# Nanobody variants against a dinitrogenase iron-molybdenum cofactor biosynthesis domain-containing protein

The nanobody covered a mixed surface on its target, a dinitrogenase iron-molybdenum cofactor biosynthesis domain-containing protein. Acidic side chains lay on one side, and the chain's N-terminus and a helix bearing tryptophan and glutamines on the other. All structures and changes in binding described here came from computation, not experiment.

Target sequence: MKVCIPTEGEGGIDAPVGQHFGRVPTYTIVDLDTNEVEVTQNTSEHMGGVGLPPEFISKTGTHVMLCGGLGPKAVTMFEQFGIDVFVGAAGTVRDAIEAWQQGKLMEATDENACREHRHH

Starting nanobody: QVKLEESGGGSVQTGGSLRLTCAASGRPIVLRTMGWFRQAPGKEREFVSGIRDDGSITGYADSVKGRFTISRDNAKNTVDLQMNSLKPEDTAIYYCAARVSSRSLSDAERVFYWGQGTQVTVSS

Co-folded model of the target and the binder:
């Protein structure tokens, strides 16, 4: 199982989780079966490249996305690609994966995505 | 990796009962939805029942409603299927299935983890 986390800077297991999943320099991908860590540069249109971030991420073989938050359009796109998304990720990549494995991260829904993106 | 192991399959006469158990082991990842599919000889695999980690039941196939009961024990990391009033039409390989999300299992293409299957045979 491959888990993808948007990351600041050069990425990696100890890199900070980026708060905006599509506007980060890197994505860190952890293979939970091998414990291998891969860092991919974000070449999506939000970073001057092409394609929307969910489409870019879908090409990495990612099964699960852990992020701080995302909008309802992105939730729908990840669902179409068969990627499960969890929100409330914080700290490092290591911290986010540990929290997710312990069931502490909330599953992304239209309601959760709206609250995370829009403070009422 | 996550491993799903089924037990409790076997042969029983029409009207009998069986209890299937699926035990999850390996990486300590919360499997938010677990459940059962079955595949009879020459037929497509079909959804039987699903249950979330909060204990809410996602559904039953119409053909098993009122006869089958799904339950889950998060402390043991198990999901059970109590099958009562068994019919020859219930003869199939029964597969444990799981997702890391709370979405329904009713679409087999969205299942992340499958067990090896256990044979249930109901004789007349």
């Amino acid at each position: 199982m491959k888990v993808c986390i948007p990351t600041e800077g050069e990425g990696g297991i100890d890199a900070p989780v980026g708060q905006h999943f599509g506007r980060v320099p890197t994505y860190t991908i952890v293979d939970l079966d091998t414990n291998e860590v891969e860092v991919t540069q974000n070449t999506s249109e939000h970073m001057g490249g092409v394609g929307l971030p969910p489409e870019f991420i879908s090409k990495t073989g990612t099964h699960v996305m852990l992020c701080g938050g995302l909008g309802p359009k992105a939730v729908t796109m990840f669902e179409q690609f068969g990627i499960d998304v969890f929100v409330g990720a914080a700290g490092t990549v290591r911290d986010a994966i540990e929290a997710w494995q312990q069931g502490k991260l909330m599953e992304a829904t239209d309601e959760n995505a709206c609250r995370e993106h829009r403070h009422h | 990796q996550v491993k799903l192991e089924e037990s409790g399959g076997g042969s029983v006469q029409t009207g009998g009962s069986l209890r299937l158990t699926c035990a999850a082991s390996g990486r300590p990842i919360v499997l938010r939805t677990m459940g059962w599919f079955r595949q009879a000889p020459g037929k497509e695999r079909e959804f039987v029942s699903g249950i979330r980690d909060d204990g809410s039941i996602t559904g039953y196939a119409d053909s098993v409603k009122g006869r089958f009961t799904i339950s889950r024990d998060n402390a043991k990391n198990t999901v059970d299927l109590q099958m009562n009033s068994l019919k020859p039409e219930d003869t199939a390989i029964y597969y444990c299935a799981a997702r890391v999300s709370s979405r329904s299992l009713s679409d087999a293409e969205r299942v992340f983890y499958w067990g090896q299957g256990t044979q249930v045979t109901v004789s007349s």

Residues were numbered sequentially along each chain, without an antibody numbering scheme. Initially, the binder's CDR1 lay against target L32 and W100 to G103, while CDR3 reached target M1, E79, D84 and E107. Each variant was built on the best design so far, the incumbent, and compared with it. All substitutions were in the binder.

Variant 1. The short version for R99->K with S101->L: likely much worse binding. In the starting design, CDR3 residue R99 formed a salt bridge with target D84, and S101 packed against and hydrogen-bonded to the same aspartate. Lysine kept the charge with a shorter reach, while leucine replaced a hydroxyl with greasy bulk. The variant had no reliable docked position, so its contacts could not be read.

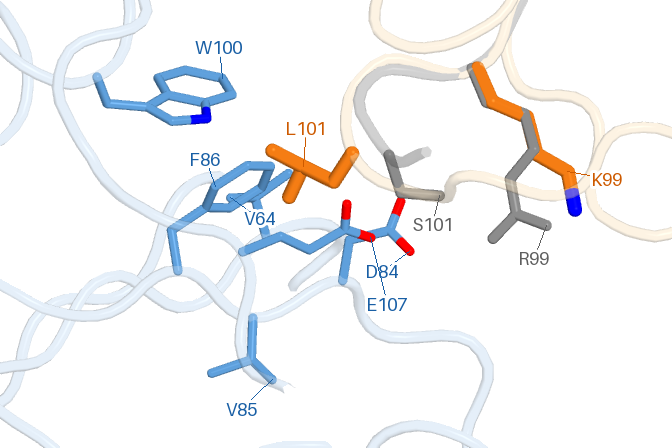
R99->K and S101->L laid onto the earlier pose near target D84, F86 and E107, with old side chains gray, new ones orange and target residues blue. In every panel, a dashed line is a polar contact in that particular model; the text goes by what most predictions agree on, which may be fewer bonds.

Variant 2. With R103->Y and F112->L in CDR3, the predicted grip on the target was about as tight as before. Y103 gave up arginine's salt bridge to target E79 but packed against E79 and T109 and hydrogen-bonded to the D110 backbone. L112 stayed on target H63, trading D84 for M1, and CDR1 lost some contacts. Gains and losses may have cancelled. The starting design remained the incumbent.

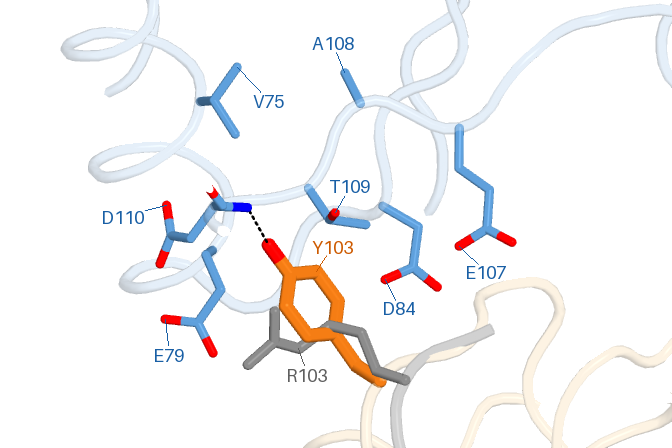
R103->Y near target E79, T109 and D110.

Variant 3. Against the target, S56->T with F112->N was predicted to perform far better than the incumbent. Position 56, in CDR2, made no lasting contact as either residue. N112 left phenylalanine's place against target H63 and D84 and packed on M1. Binder S101 gained a hydrogen bond to target E107, and binder R110 settled against target G82. Removing an aromatic ring beside D84 may have suited that charged patch, though neither substitution was tested alone. Both were carried forward.

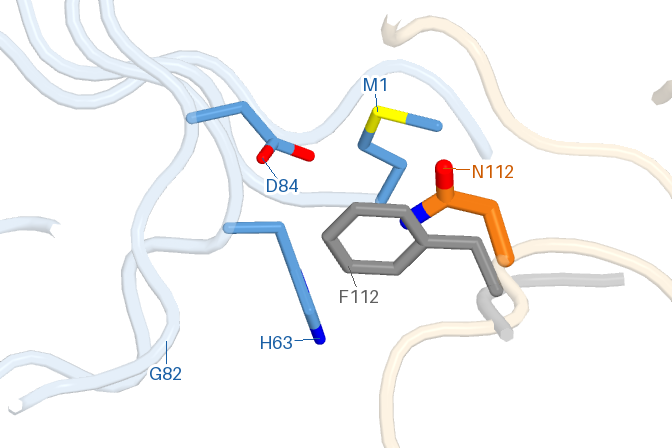
F112->N near target M1, H63, G82 and D84.

Variant 4. The substitutions were I29->V and N112->Q, and predicted affinity worsened. In CDR1, the shorter V29 kept target W100 but lost Q101. Q112 still touched target M1 and added a hydrogen bond to D84, while binder R103 lost a salt bridge to that aspartate and binder V100 shifted from target M1 to F86. The glutamine may have displaced a more useful partner of D84. Neither substitution was kept.

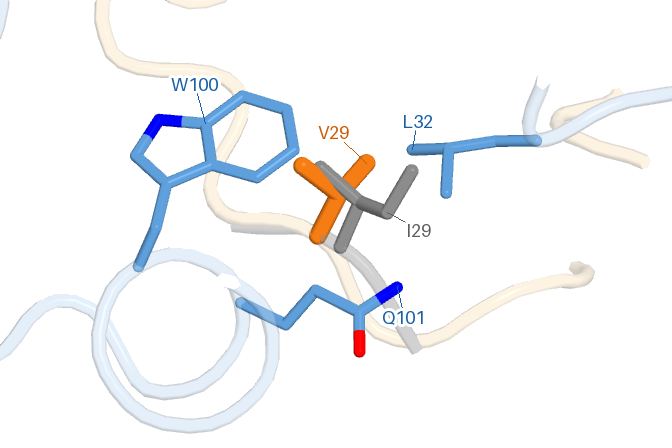
I29->V near target L32, W100 and Q101.

Variant 5. R27->W with I29->S likely made the nanobody a tighter binder. R27 had packed on target L32 and hydrogen-bonded to its backbone and to N35, whereas W27 packed against both L32 and Q101. The small S29 moved from target W100 and Q101 to Q102, and binder V30 took up the vacated contacts. The broad indole and its smaller neighbor plausibly let CDR1 fit the helix better together. This variant became the incumbent.

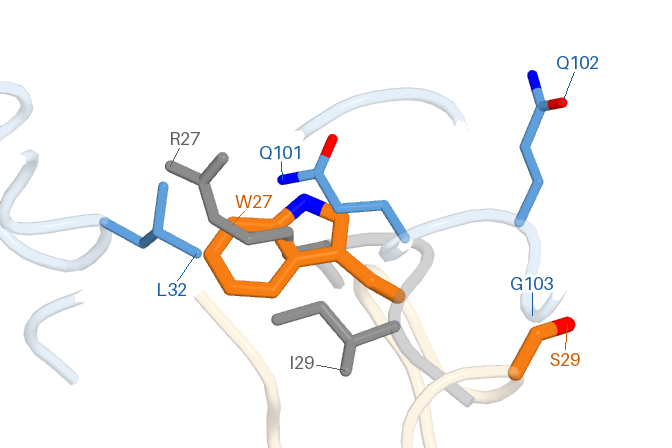
R27->W and I29->S near target L32, Q101 and Q102, with the old binder laid onto the new pose.

Variant 6. Carrying S101->F and S102->D, the binder was expected to attach far less firmly. Both CDR3 serines had hydrogen-bonded to target E107, and S101 also packed on D84. No dependable pose emerged for the variant. A phenyl ring between acids and a new negative charge beside E107 were both plausible liabilities. The incumbent stayed.

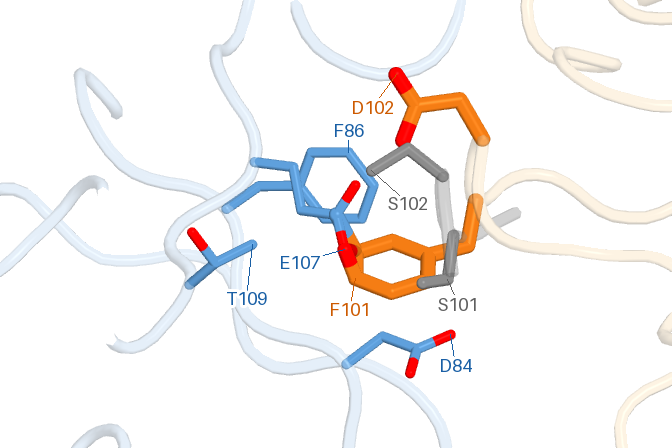
S101->F and S102->D near target D84, F86 and E107.

Variant 7. In short, R99->K with S102->T likely meant worse binding. K99 made no steady contact where arginine had bridged to target D84. T102 preserved serine's backbone and side-chain hydrogen bonds to target E107, although neighboring S101 lost its bond to that glutamate. Positive charge alone appeared insufficient at position 99, but the threonine may also have contributed. The pair was dropped.

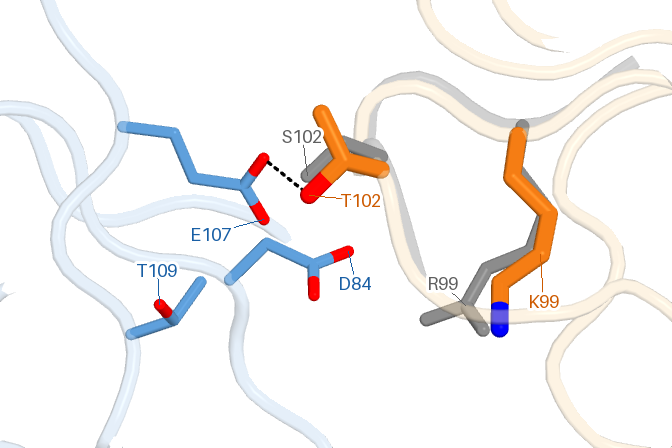
R99->K and S102->T near target D84, E107 and T109.

Variant 8. With W27->Q and S101->T, the modelled grip was far looser than before. Glutamine removed the ring that had covered target L32 and Q101, and threonine added a methyl group to the serine lying between target D84 and E107. The complex could not be placed with confidence, leaving the cause unresolved. The incumbent was unchanged.

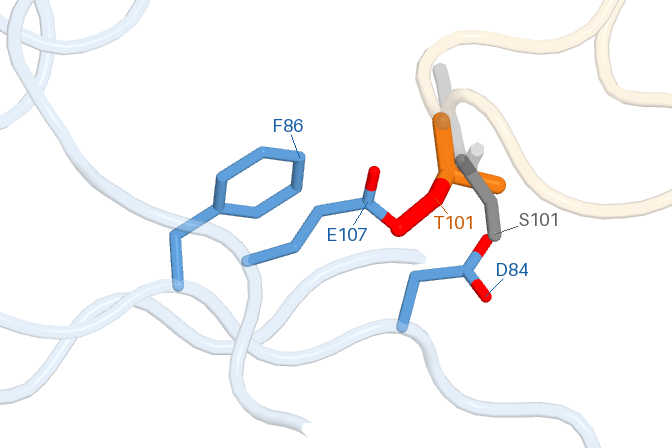
S101->T near target D84, F86 and E107.

Variant 9. R99->I with S102->N was predicted to perform worse against the target than the incumbent. Isoleucine could not replace the salt bridge to target D84 and found no stable contact. N102 kept serine's hydrogen bonding to target E107, but binder R103 lost its salt bridges to target E79 and E107. The disturbance therefore seemed to spread along CDR3. Neither substitution was retained.

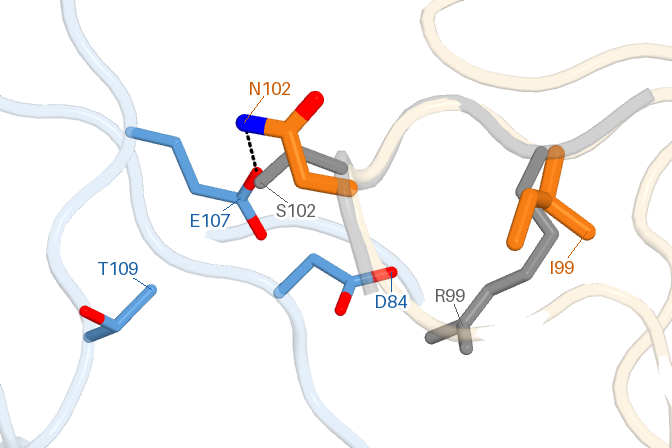
R99->I and S102->N near target D84, E107 and T109.

Variant 10. The substitutions were W27->R and S102->R, and computed affinity fell sharply. The restored R27 packed on target L32 and bonded to its backbone, but lacked tryptophan's contact with Q101. R102 kept only the backbone hydrogen bond to target E107, forming no salt bridge despite its charge. Binder S29 also left target Q102, and binder R32 lost its bond to the target L105 backbone. Both loops appeared to suffer, and the incumbent stood.

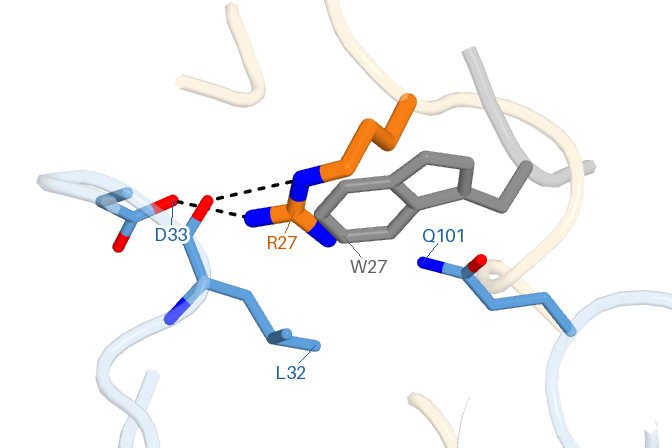
W27->R near target L32, D33 and Q101.

Variant 11. V100->H with S101->Y likely made the nanobody a much looser binder. H100 kept valine's packing on target M1 and W100, adding F86 and a hydrogen bond to D84. Y101 packed on target D84, F86 and E107 and bonded to the V85 backbone, but lost serine's bond to E107. Meanwhile, binder R99 and R103 lost their salt bridges to target D84. The larger rings may have crowded out the arginines, and the variant was set aside.

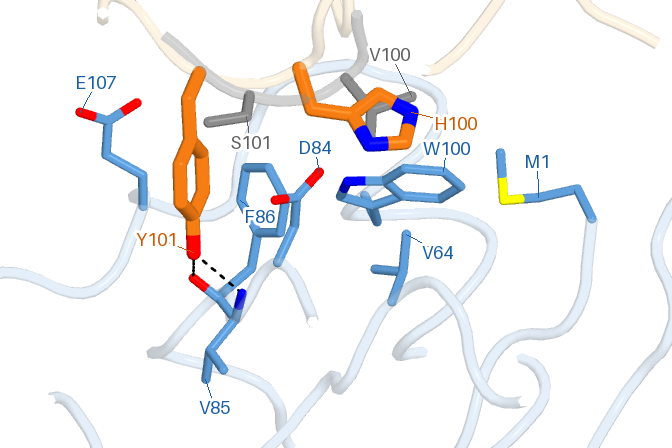
V100->H and S101->Y near target M1, D84, V85, F86 and E107.

Variant 12. Carrying S101->T and S102->Y, the binder was predicted to attach much less firmly. T101 packed against target D84 and E107 without serine's hydrogen bond, and Y102 held E107 only through its own backbone. Both new residues had hydroxyls, yet neither reproduced the serine's side-chain bond, suggesting that placement mattered as much as chemistry. The incumbent remained.

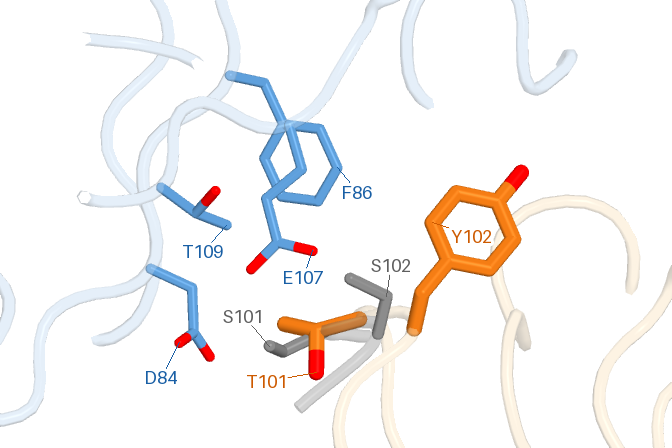
S101->T and S102->Y near target D84, E107 and T109.

Variant 13. The short version for V100->L with S101->Y: likely far worse binding. V100 had rested against target M1 and W100, and S101 between target D84 and E107. Enlarging both left no trustworthy pose. Crowding was a reasonable guess, but because Y101 had also appeared in variant 11, this said little about leucine itself. Neither was carried forward.

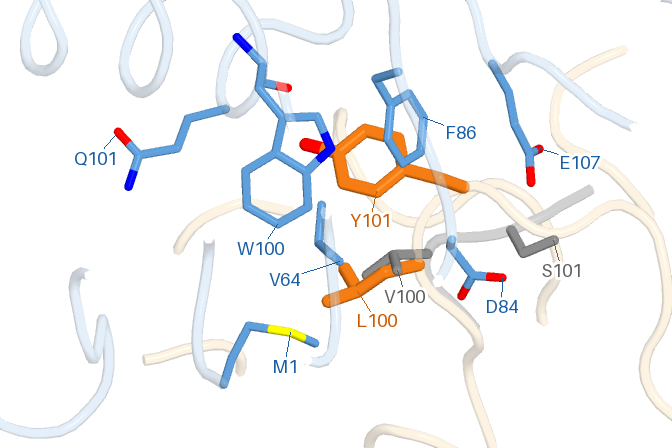
V100->L and S101->Y laid onto the earlier pose near target M1, D84, W100 and E107.

Variant 14. With R103->L and Y113->D in CDR3, the predicted grip was much looser. In the incumbent, R103 formed salt bridges with target E79, D84 and E107 and packed on T109, whereas leucine only grazed E79 and E107. D113 scarcely reached target M1, which tyrosine had packed against. Unlike Y103 in variant 2, leucine offered no substitute polar contact, though the loss at 113 may have mattered too. The pair was discarded.

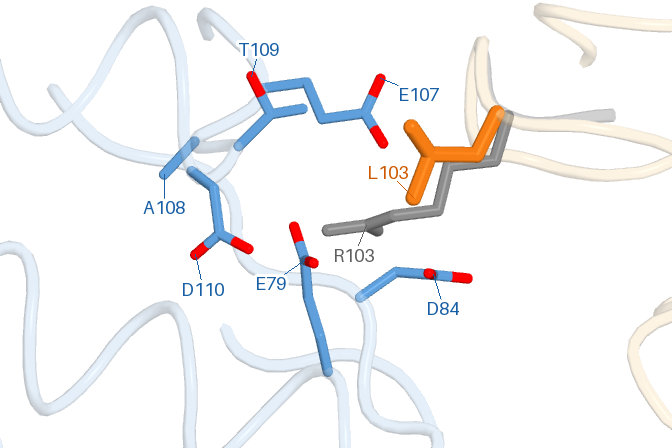
R103->L near target E79, D84, E107 and T109.

Variant 15. Against the target, S29->I with S102->G was computed to perform far worse than the incumbent. I29 returned to target W100 in place of serine's contact with Q102. Binder V30 lost target W100 and Q101, and binder W27 lost Q101. G102 kept the backbone bond to target E107 but had no hydroxyl to offer. Isoleucine apparently undid the CDR1 arrangement while glycine weakened CDR3's hold. The incumbent was kept.

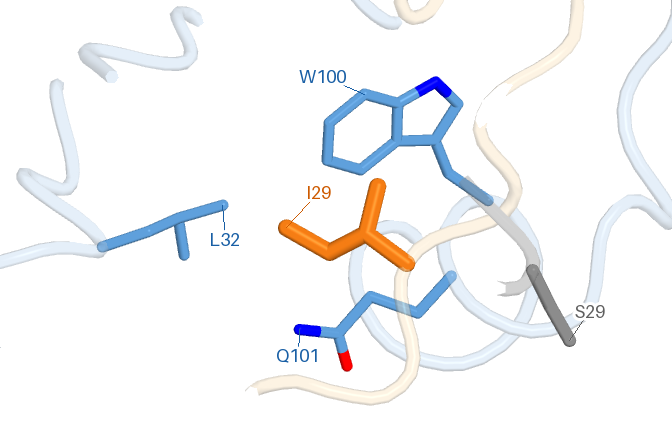
S29->I near target L32, W100 and Q101, with the old binder laid onto the new pose.

Variant 16. The substitutions were W27->P and R110->K, and predicted affinity dropped steeply. Proline made no lasting contact where tryptophan had covered target L32 and Q101, and binder S29 lost target Q102. In CDR3, K110 only brushed target G82 and lacked arginine's salt bridge to D84. As at position 99, lysine did not reproduce arginine's contact. Neither substitution was adopted.

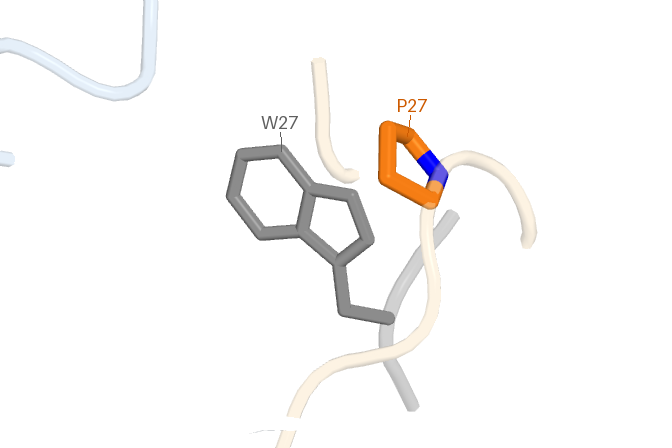
W27->P with the old binder laid onto the new pose, where no target residue was close enough to be drawn.

Variant 17. W27->L with N112->L likely made the nanobody a far looser binder. L27 kept target L32 but not Q101. L112 packed on target M1, as asparagine had, and added H63. Binder S29 traded target Q102 for a bond to the Q101 backbone, and binder R32 lost its bond to target L105. Since L112 had appeared in variant 2 without a net penalty, the missing indole was the likelier cause, although the backgrounds differed. The incumbent held.

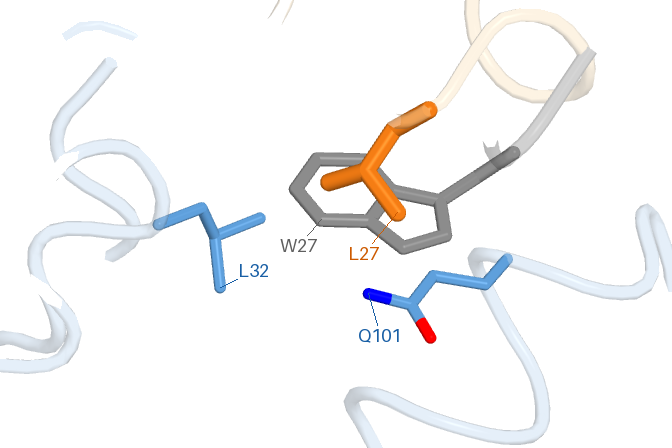
W27->L near target L32 and Q101.

The best design overall was variant 5, carrying R27->W, I29->S, S56->T and F112->N. It had a confidently modelled interface and was predicted to bind far better than the starting nanobody.

Final sequence: QVKLEESGGGSVQTGGSLRLTCAASGWPSVLRTMGWFRQAPGKEREFVSGIRDDGTITGYADSVKGRFTISRDNAKNTVDLQMNSLKPEDTAIYYCAARVSSRSLSDAERVNYWGQGTQVTVSS

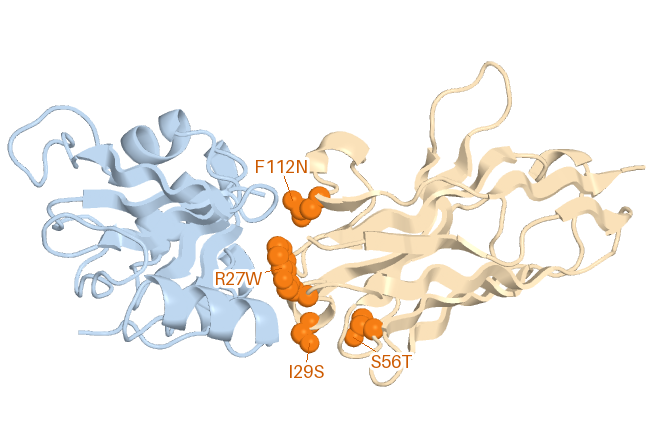
The whole final complex, with the target pale blue, the binder pale orange and side chains that differ from the start as orange spheres.

Substitutions always came in pairs, so preferences at single positions remained inferences. At the target's acidic patch of E79, D84 and E107, the predictions favored arginines at binder positions 99, 103 and 110, with serines at 101 and 102 hydrogen-bonding to E107. Every variant that replaced S101 was predicted to bind far worse. At 102, variants that preserved the side-chain hydrogen bond lost less ground than the others.

On the other side of the site, the predictions favored a broad aromatic at binder 27 spanning target L32 and Q101, and a small residue at 29 leaving room for binder V30 on the helix. Around target M1, they favored a compact valine at binder 100, asparagine at 112 and tyrosine at 113. Binder T56 had no evident interface role. The predictions argued against lysine in place of the arginines contacting target D84, added bulk at binder 100 to 102, and new contacts gained at the expense of the salt bridges to D84.